Design review of a minibinder against a DUF4286 domain-containing protein

This site on a DUF4286 domain-containing protein from Planctomycetota poses a problem of mixed chemistry. Glutamates and arginines lie among aromatic and aliphatic side chains where helices meet strands, so a binder has to cover nonpolar surface while accommodating charges of both signs.

Target sequence: MGIDGLHLDPGDDRHRNTKCRIRRLMTYRYTVRAFFEHEGVADEWVRWLQEGHCREVLDGGARSAEILEIEDVENGFEVRYDFPDKAGFERYERTHAPSLREEGLARFPTERGITYERACGCVIHVEG

Starting binder, 63 residues: VSVEELKKIDFSAMSKEERRALARENPLTFDEYFRQRGAGFRPNSLKGMSPEEQDLYQYMAAQ

The predicted pose of the binder on its target:
């Protein structure tokens, strides 16, 4: 799409890609949530993140990593990784995420009573 | 491998390791595949997914 931020080729996916191109210049947030049946397993997981895994994601291109405990959810946690742009997240997914995913699942497989969720998106506004 | 090709795959005919290897080799494709399915945080998560797709989603979401 190229209508000066928008594409003009009818029927082409480039209209959708032009919206993505504009948002590719914005901070791209990768978010993981994890929910634990067992408090002890959650404690181990959070410690593992704090003691090394978050730094590995930063080494993979994220510029920040934040862990929060979700209010009113028993043993529920959210981790937010901000990447400089969508391309940076995509490089992380290609080059770092597969091995980190395997390492994490070796330690914290879903059989330990864990459910994971993920979401991705552009940060389109910040006030403060 | 494209998202359209993934839609044609019978994941139940693959072993768990074969499915995860495909995702490992095609992370951007699987990321898009689940986004198109509306897989995200809980209101849209896992709805209408087979057990094999749920395992793949857990694999993708585990970091």
């Amino acid at each position: 799409m190229g209508i000066d931020g928008l594409h003009l080729d009818p029927g082409d996916d480039r209209h959708r890609n032009t919206k993505c191109r504009i948002r590719r210049l914005m901070t791209y947030r990768y978010t993981v949530r994890a929910f634990f049946e067992h408090e002890g397993v959650a404690d181990e997981w959070v410690r593992w993140l704090q003691e090394g895994h978050c730094r590995e994601v930063l080494d993979g291109g994220a510029r920040s990593a934040e862990i929060l405990e979700i209010e009113d959810v028993e043993n529920g946690f959210e981790v937010r990784y901000d990447f400089p742009d969508k391309a940076g997240f995509e490089r992380y997914e290609r080059t770092h995420a597969p091995s980190l995913r395997e390492e994490g699942l070796a330690r914290f497989p879903t059989e330990r009573g864990i459910t994971y969720e993920r979401a991705c998106g552009c940060v389109i506004h910040v006030e403060g | 491998v494209s998202v359209e090709e993934l839609k044609k795959i019978d994941f139940s005919a693959m072993s768990k390791e074969e499915r995860r290897a495909l995702a490992r080799e095609n992370p951007l494709t699987f990321d898009e595949y689940f986004r198109q399915r509306g897989a995200g945080f809980r209101p849209n998560s896992l709805k209408g997914m087979s057990p094999e797709e749920q395992d793949l989603y857990q694999y993708m979401a585990a970091q």

The structures and effects on binding described here come from a structure prediction model, so they are plausible estimates and not measurements. Each step is compared with the parent sequence, meaning the best design up to that point.

Step 1. A61W and Q63V together make the design less likely to bind, by the model. In the parent sequence, A61 in the binder's fourth helix rests against target Y116, E117 and R118, while the terminal Q63 hydrogen-bonds to target H53 and Y81. Tryptophan adds bulk and valine removes a polar amide, but the variant has no reliable pose to show which matters.

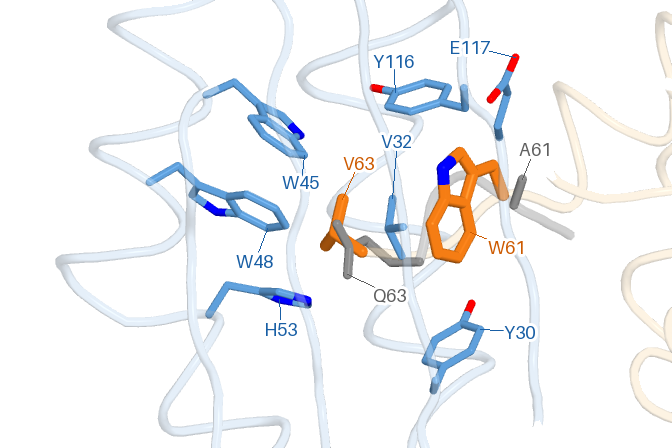
A61W and Q63V near target W45, W48, H53 and Y116, with old side chains in gray, new ones in orange and target residues in blue. Dashes in these pictures mark polar contacts in a single prediction; the text counts only contacts that most of the models share.

Step 2. With M60E, binding is predicted to be less likely. M60, in the fourth helix, lies against target R101 and R118 and hydrogen-bonds to both through its backbone. Glutamate might seem a natural partner for arginines, yet the model cannot place this variant with confidence. Methionine's flexible, nonpolar chain may suit their hydrocarbon stems better.

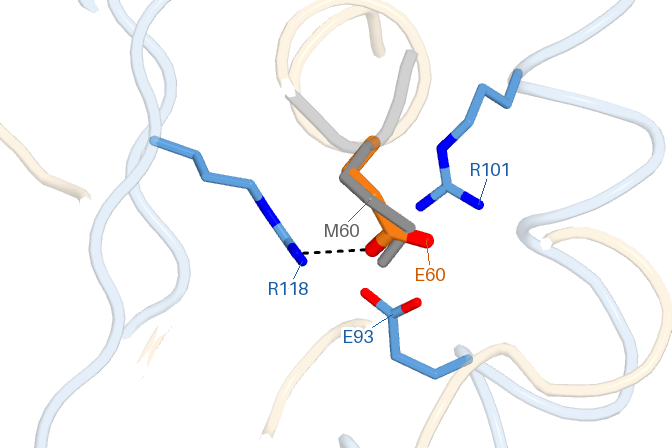
M60E beside target E93, R101 and R118.

Step 3. The model rates A62E less likely to bind. A62 sits just past the fourth helix, touching target L105 and Y116. No dependable pose emerges for the variant, but a carboxylate among these largely nonpolar neighbours would probably give up water for little return.

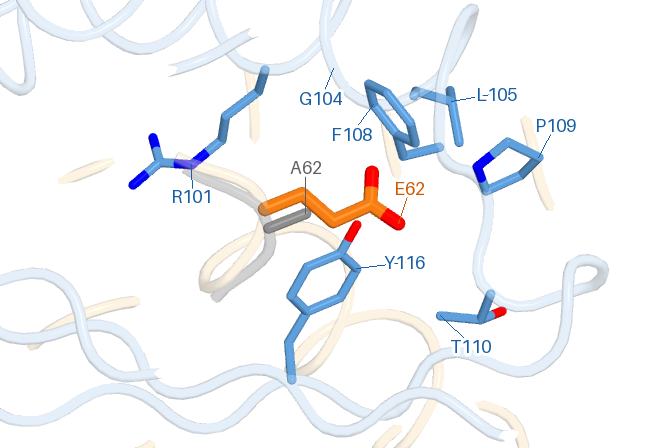
A62E with target R101, L105, F108 and Y116.

Step 4. A61W alone lowers the modelled likelihood of binding. Alanine fits against the target strand at Y116 to R118, whereas tryptophan leaves the binder's placement uncertain, perhaps for lack of room. This substitution is thus unfavorable even without the Q63V that accompanies it in step 1.

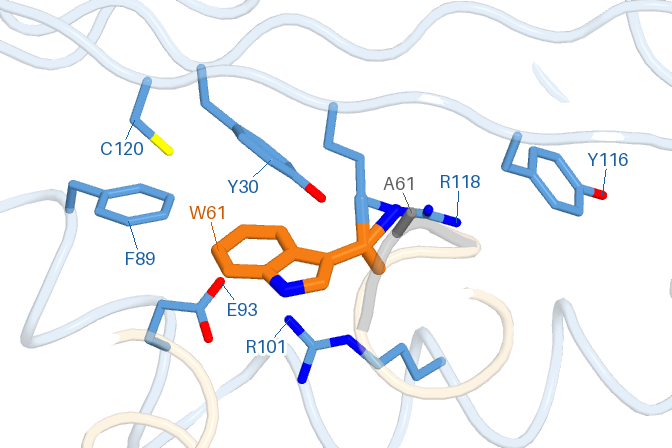
A61W among target Y30, F89, R101, Y116 and R118.

Step 5. Q58L gives a design that is less likely to bind, according to the model. From the fourth helix, Q58 contacts target T110 and Y116 and hydrogen-bonds to the Y116 backbone. Leucine's side chain cannot make that bond, and losing this link to the strand may be why no convincing complex is found.

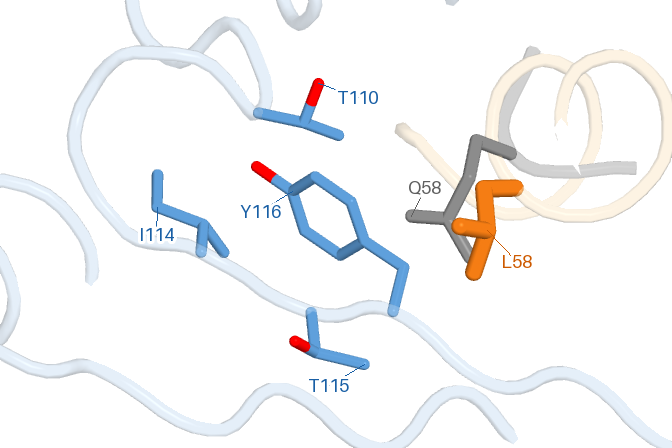
Q58L next to target T110, I114, T115 and Y116.

Step 6. After D31Y, the model finds binding less likely. D31, in the third helix, forms a salt bridge with target R118, although it also sits near the like-charged target E93. Tyrosine removes both the attraction and the repulsion and adds a large ring. The resulting pose is uncertain, so either lost charge or added bulk could be responsible.

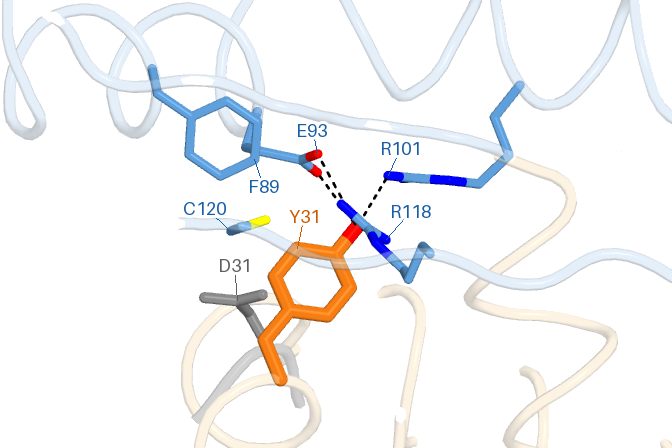
D31Y near target F89, E93 and R118.

Step 7. The pair E32R and F41Q is predicted to be less likely to bind. Binder E32, in the third helix, has no consistent target contact, while the loop residue F41 spreads across target T31, R33, E117, R118 and A119. Losing that aromatic cover over the strands is the more obvious explanation, but the substitutions are not tested separately and the variant has no trustworthy pose.

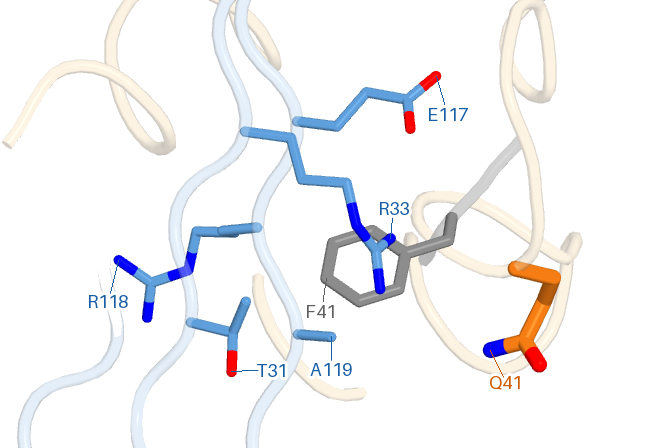
F41Q with target T31, R33, E117, R118 and A119.

Step 8. A61Y leaves the design less likely to bind in the model. As with tryptophan, alanine's close fit against target Y116, E117 and R118 gives way to an unresolved binding mode. A second aromatic residue with the same result strengthens the inference that space here is limited.

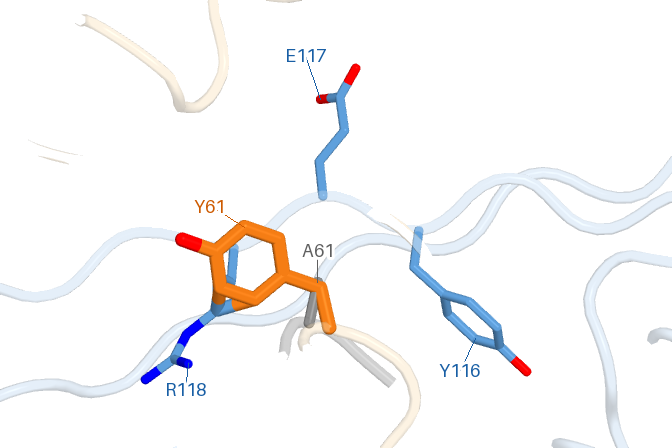
A61Y beside target Y116, E117 and R118.

Step 9. Combining Q58T with A61K makes predicted binding less likely. Threonine is probably too short to reproduce glutamine's hydrogen bond to the target Y116 backbone, and lysine puts a long, charged chain where alanine meets the same strand. The model settles on no clear arrangement, and either substitution could account for that.

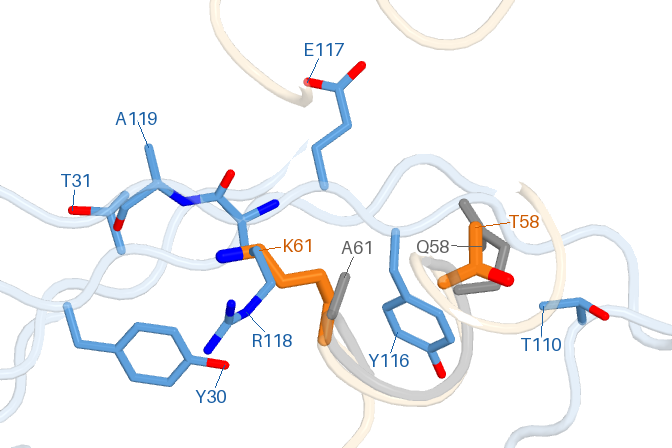
Q58T and A61K, with the variant laid onto the parent sequence's pose, near target T110, Y116, E117 and R118.

Step 10. A62I makes the design more likely to bind, by the model, and is carried forward. Isoleucine keeps alanine's contacts with target L105 and Y116 and also reaches R101 and G104. Next to it, binder Q63 gains packing against target W45, W48 and L49 but loses a hydrogen bond to H53, and binder Q58 stops packing against target Y116. Taken with A62E, this suggests a recess that has room for a larger side chain and prefers a nonpolar one.

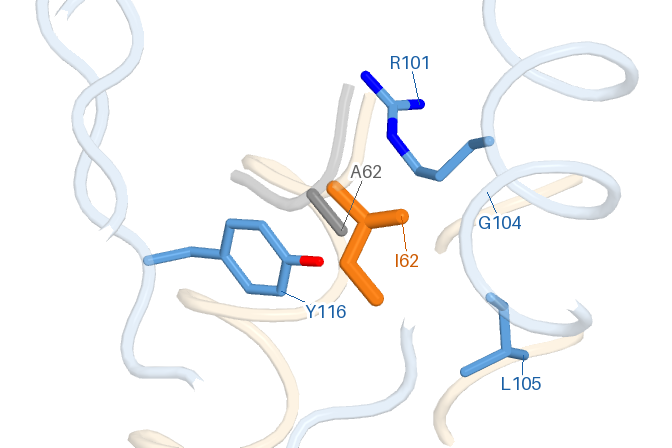
A62I with target R101, G104, L105 and Y116.

Step 11. With S2T, the model judges the design far more likely to bind, and the substitution joins A62I in the parent sequence. Neither serine nor threonine at this N-terminal loop position makes a lasting contact with the target. The only interface change is the loss of a salt bridge between binder R42 and target E117, so the contacts do not explain the gain.

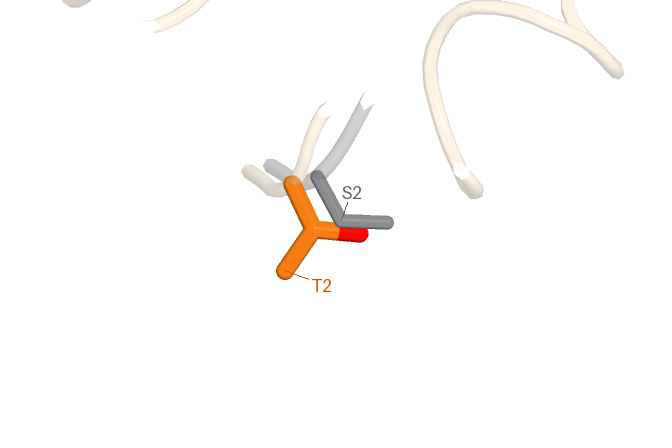
S2T, with no target residue close enough to be drawn.

Step 12. Y59L with A61E is far less likely to bind, by the model. Y59, in the fourth helix, lies against target R101, E102 and L105 and hydrogen-bonds to E102. Leucine lacks both its ring and its hydroxyl, while glutamate at binder position 61 brings bulk and negative charge near target E117. The variant cannot be placed reliably, and each substitution's share is unknown.

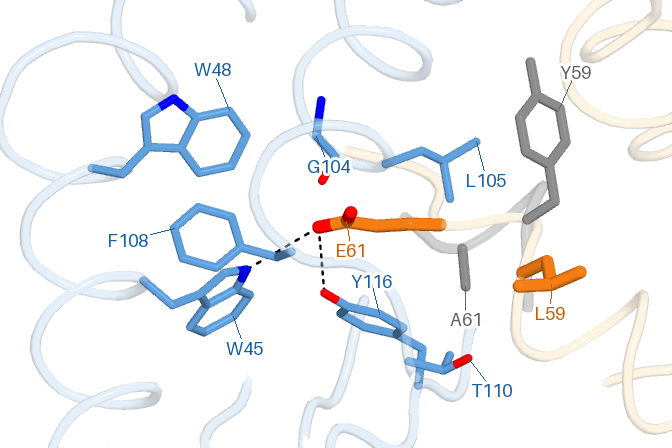
Y59L and A61E with target W45, W48, L105 and Y116.

Step 13. D31L makes binding far less likely in the prediction. Leucine nestles against target F89, E93 and R118, but the salt bridge to R118 is gone, and binder M60 no longer packs against that arginine. Binder L28 gains contact with target R94, and the like-charge pairings of binder D31 with target E93 and binder R35 with target K86 disappear. These apparent benefits do not compensate, which suggests that pairing with R118 matters more.

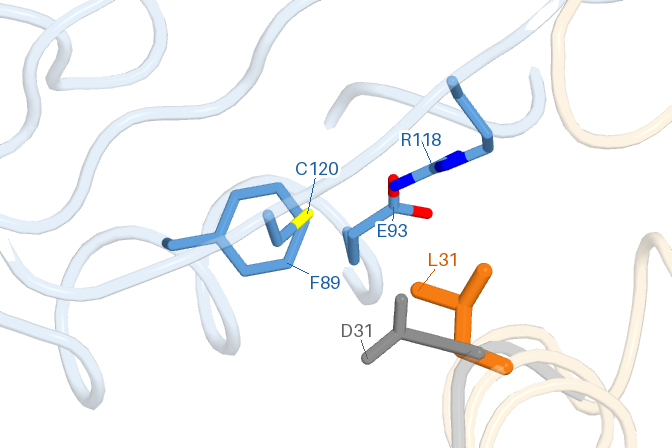
D31L beside target F89, E93, R118 and C120.

Step 14. The model rates D31N plus the reversion I62A far less likely to bind. Asparagine is close to aspartate in shape but offers target R118 a hydrogen bond in place of a salt bridge. Alanine still touches target L105 and Y116 and gives up R101 and G104. Binder L28 and R35 change contacts as in step 13. Earlier steps suggest a cost for each substitution, though this pair cannot apportion it.

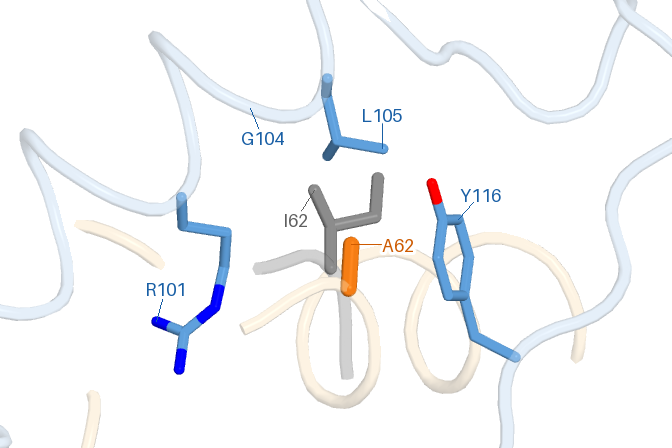
I62A near target R101, G104, L105 and Y116.

Step 15. R24H and N44G together are predicted to make binding more likely, and both enter the parent sequence. In the second helix, R24 forms a salt bridge with target E102; histidine gives that up, stays against E102 and also touches target P98. Binder loop position 44 has no stable target contact before or after. A compact ring may suit the proline surface, or glycine may ease the loop, but neither effect is isolated.

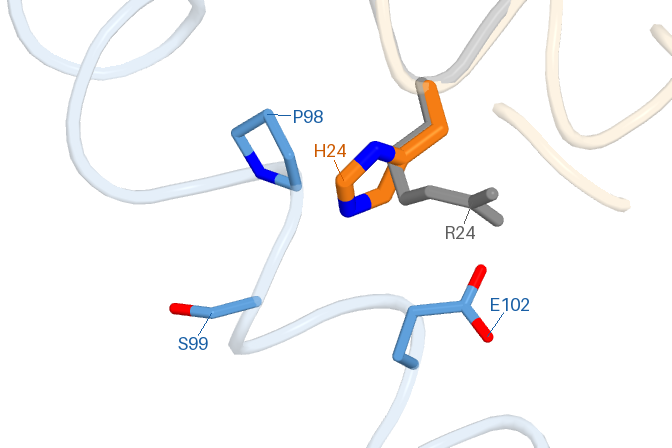
R24H next to target P98, S99 and E102.

Step 16. Adding K16R and T29S yields a design more likely to bind, by the model, and both are kept. Arginine preserves lysine's salt bridge from the second helix to target E111. Position 29, in the third helix, makes no regular target contact with either side chain, and binder L28 loses its contact with target E93. These changes offer no clear reason for the gain.

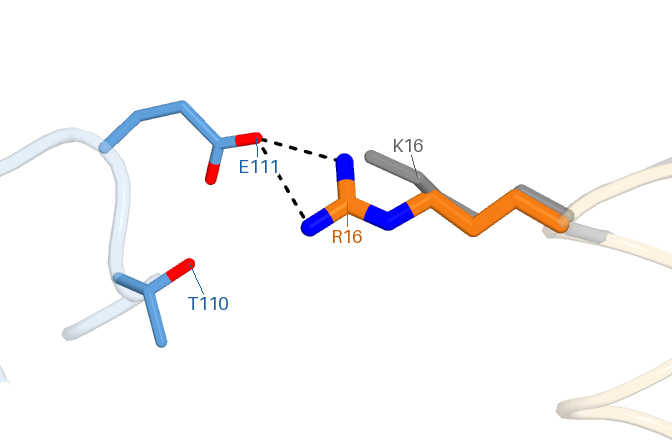
K16R with target T110 and E111.

Step 17. Under L28F, modelled binding becomes far less likely. L28, in the third helix, rests against E90 and R94 on a target helix. Phenylalanine is also nonpolar, but its larger, rigid ring may not fit where the helices meet. That remains an inference, since the variant has no dependable pose of its own.

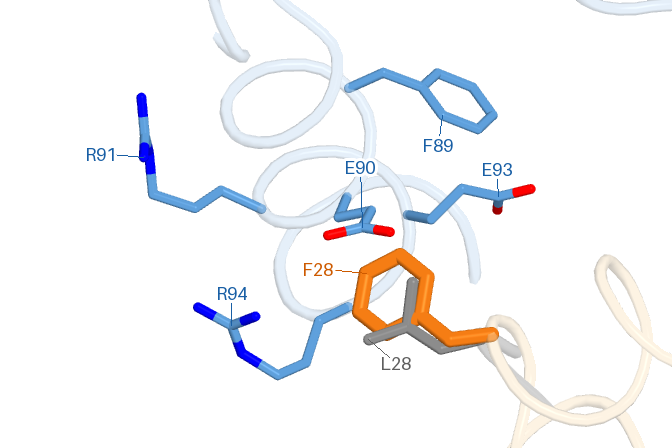
L28F, with the variant laid onto the parent sequence's pose, near target E90, E93 and R94.

Step 18. D31L paired with Y57H comes out far less likely to bind in the model. Leucine again trades the salt bridge for packing against target F89, E93 and R118. Y57, in the fourth helix, lies along target E117 and R118 and hydrogen-bonds to the R118 backbone, whereas the shorter histidine only grazes R118. Binder P27, Q58 and M60 also lose packing against target P98, T110 and R118, respectively. D31L alone is already very costly in step 13, so the contribution of Y57H is uncertain.

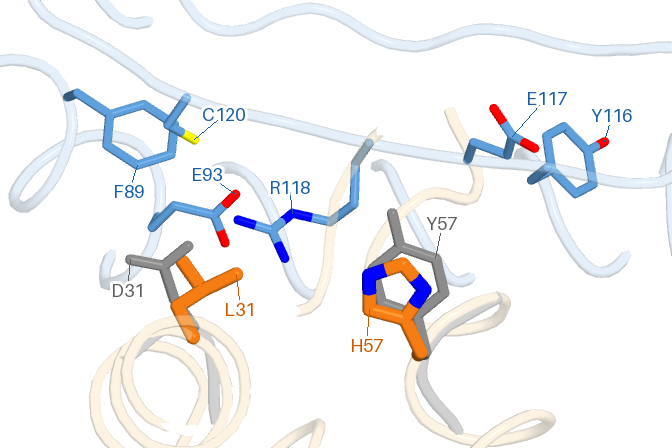
D31L and Y57H among target F89, E93, E117 and R118.

Step 19. For D31R with A61V, the prediction is that binding is far less likely. Arginine puts a positive charge where aspartate pairs with target R118, and valine adds a branched side chain where alanine meets target Y116 to R118. Repulsion and crowding both fit earlier results, but the complex is too uncertain to tell them apart. The parent sequence stays unchanged.

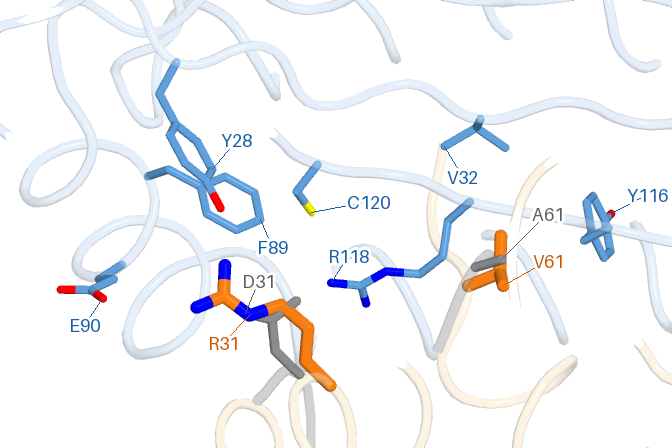
D31R and A61V with target F89, E90, Y116 and R118.

The best design is the one reached in step 16. It carries S2T, K16R, R24H, T29S, N44G and A62I, has a confidently predicted interface, and is far more likely to bind than the start, by the model.

Final sequence: VTVEELKKIDFSAMSREERRALAHENPLSFDEYFRQRGAGFRPGSLKGMSPEEQDLYQYMAIQ

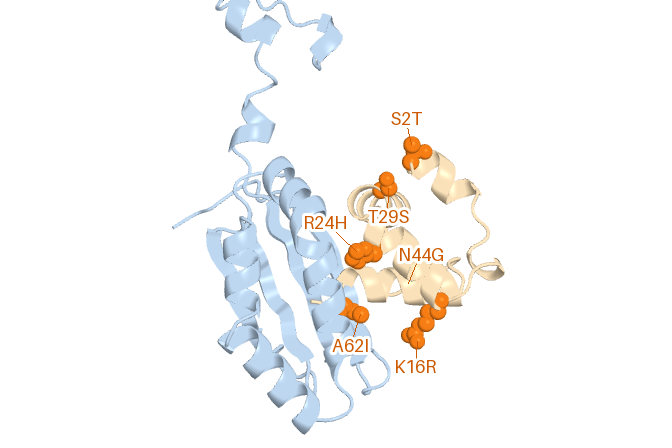
The whole final complex, with the target in pale blue, the binder in pale orange and side chains that differ from the start as orange spheres.

The predictions favor a binder whose C-terminal segment lies between the target strand at Y116 to R118 and the target helix bearing R101 and L105. Binder Y57 and Q58 supply polar groups that reach the strand's backbone, while Y59 and M60 pack against target R101. Position 61 is best left as alanine, and position 62 benefits from the larger, nonpolar isoleucine. Binder Q63 tucks among target W45, W48 and H53 and hydrogen-bonds to Y81.

Around this core, the model favors aspartate at binder position 31 facing target R118, leucine at 28 and an aromatic ring at 41 over the strands. The best design also has a positive charge at 16 near target E111 and histidine at 24 beside target P98. Support for positions 16, 24, 41, 57, 59 and 63 rests only on contacts and paired substitutions, and the large predicted benefit of threonine at 2 is unexplained. The predictions argue against removing the negative charge at 31, enlarging 61 or 28, dropping the amide at 58, and placing glutamate at 60 or 62, even with target arginines close by.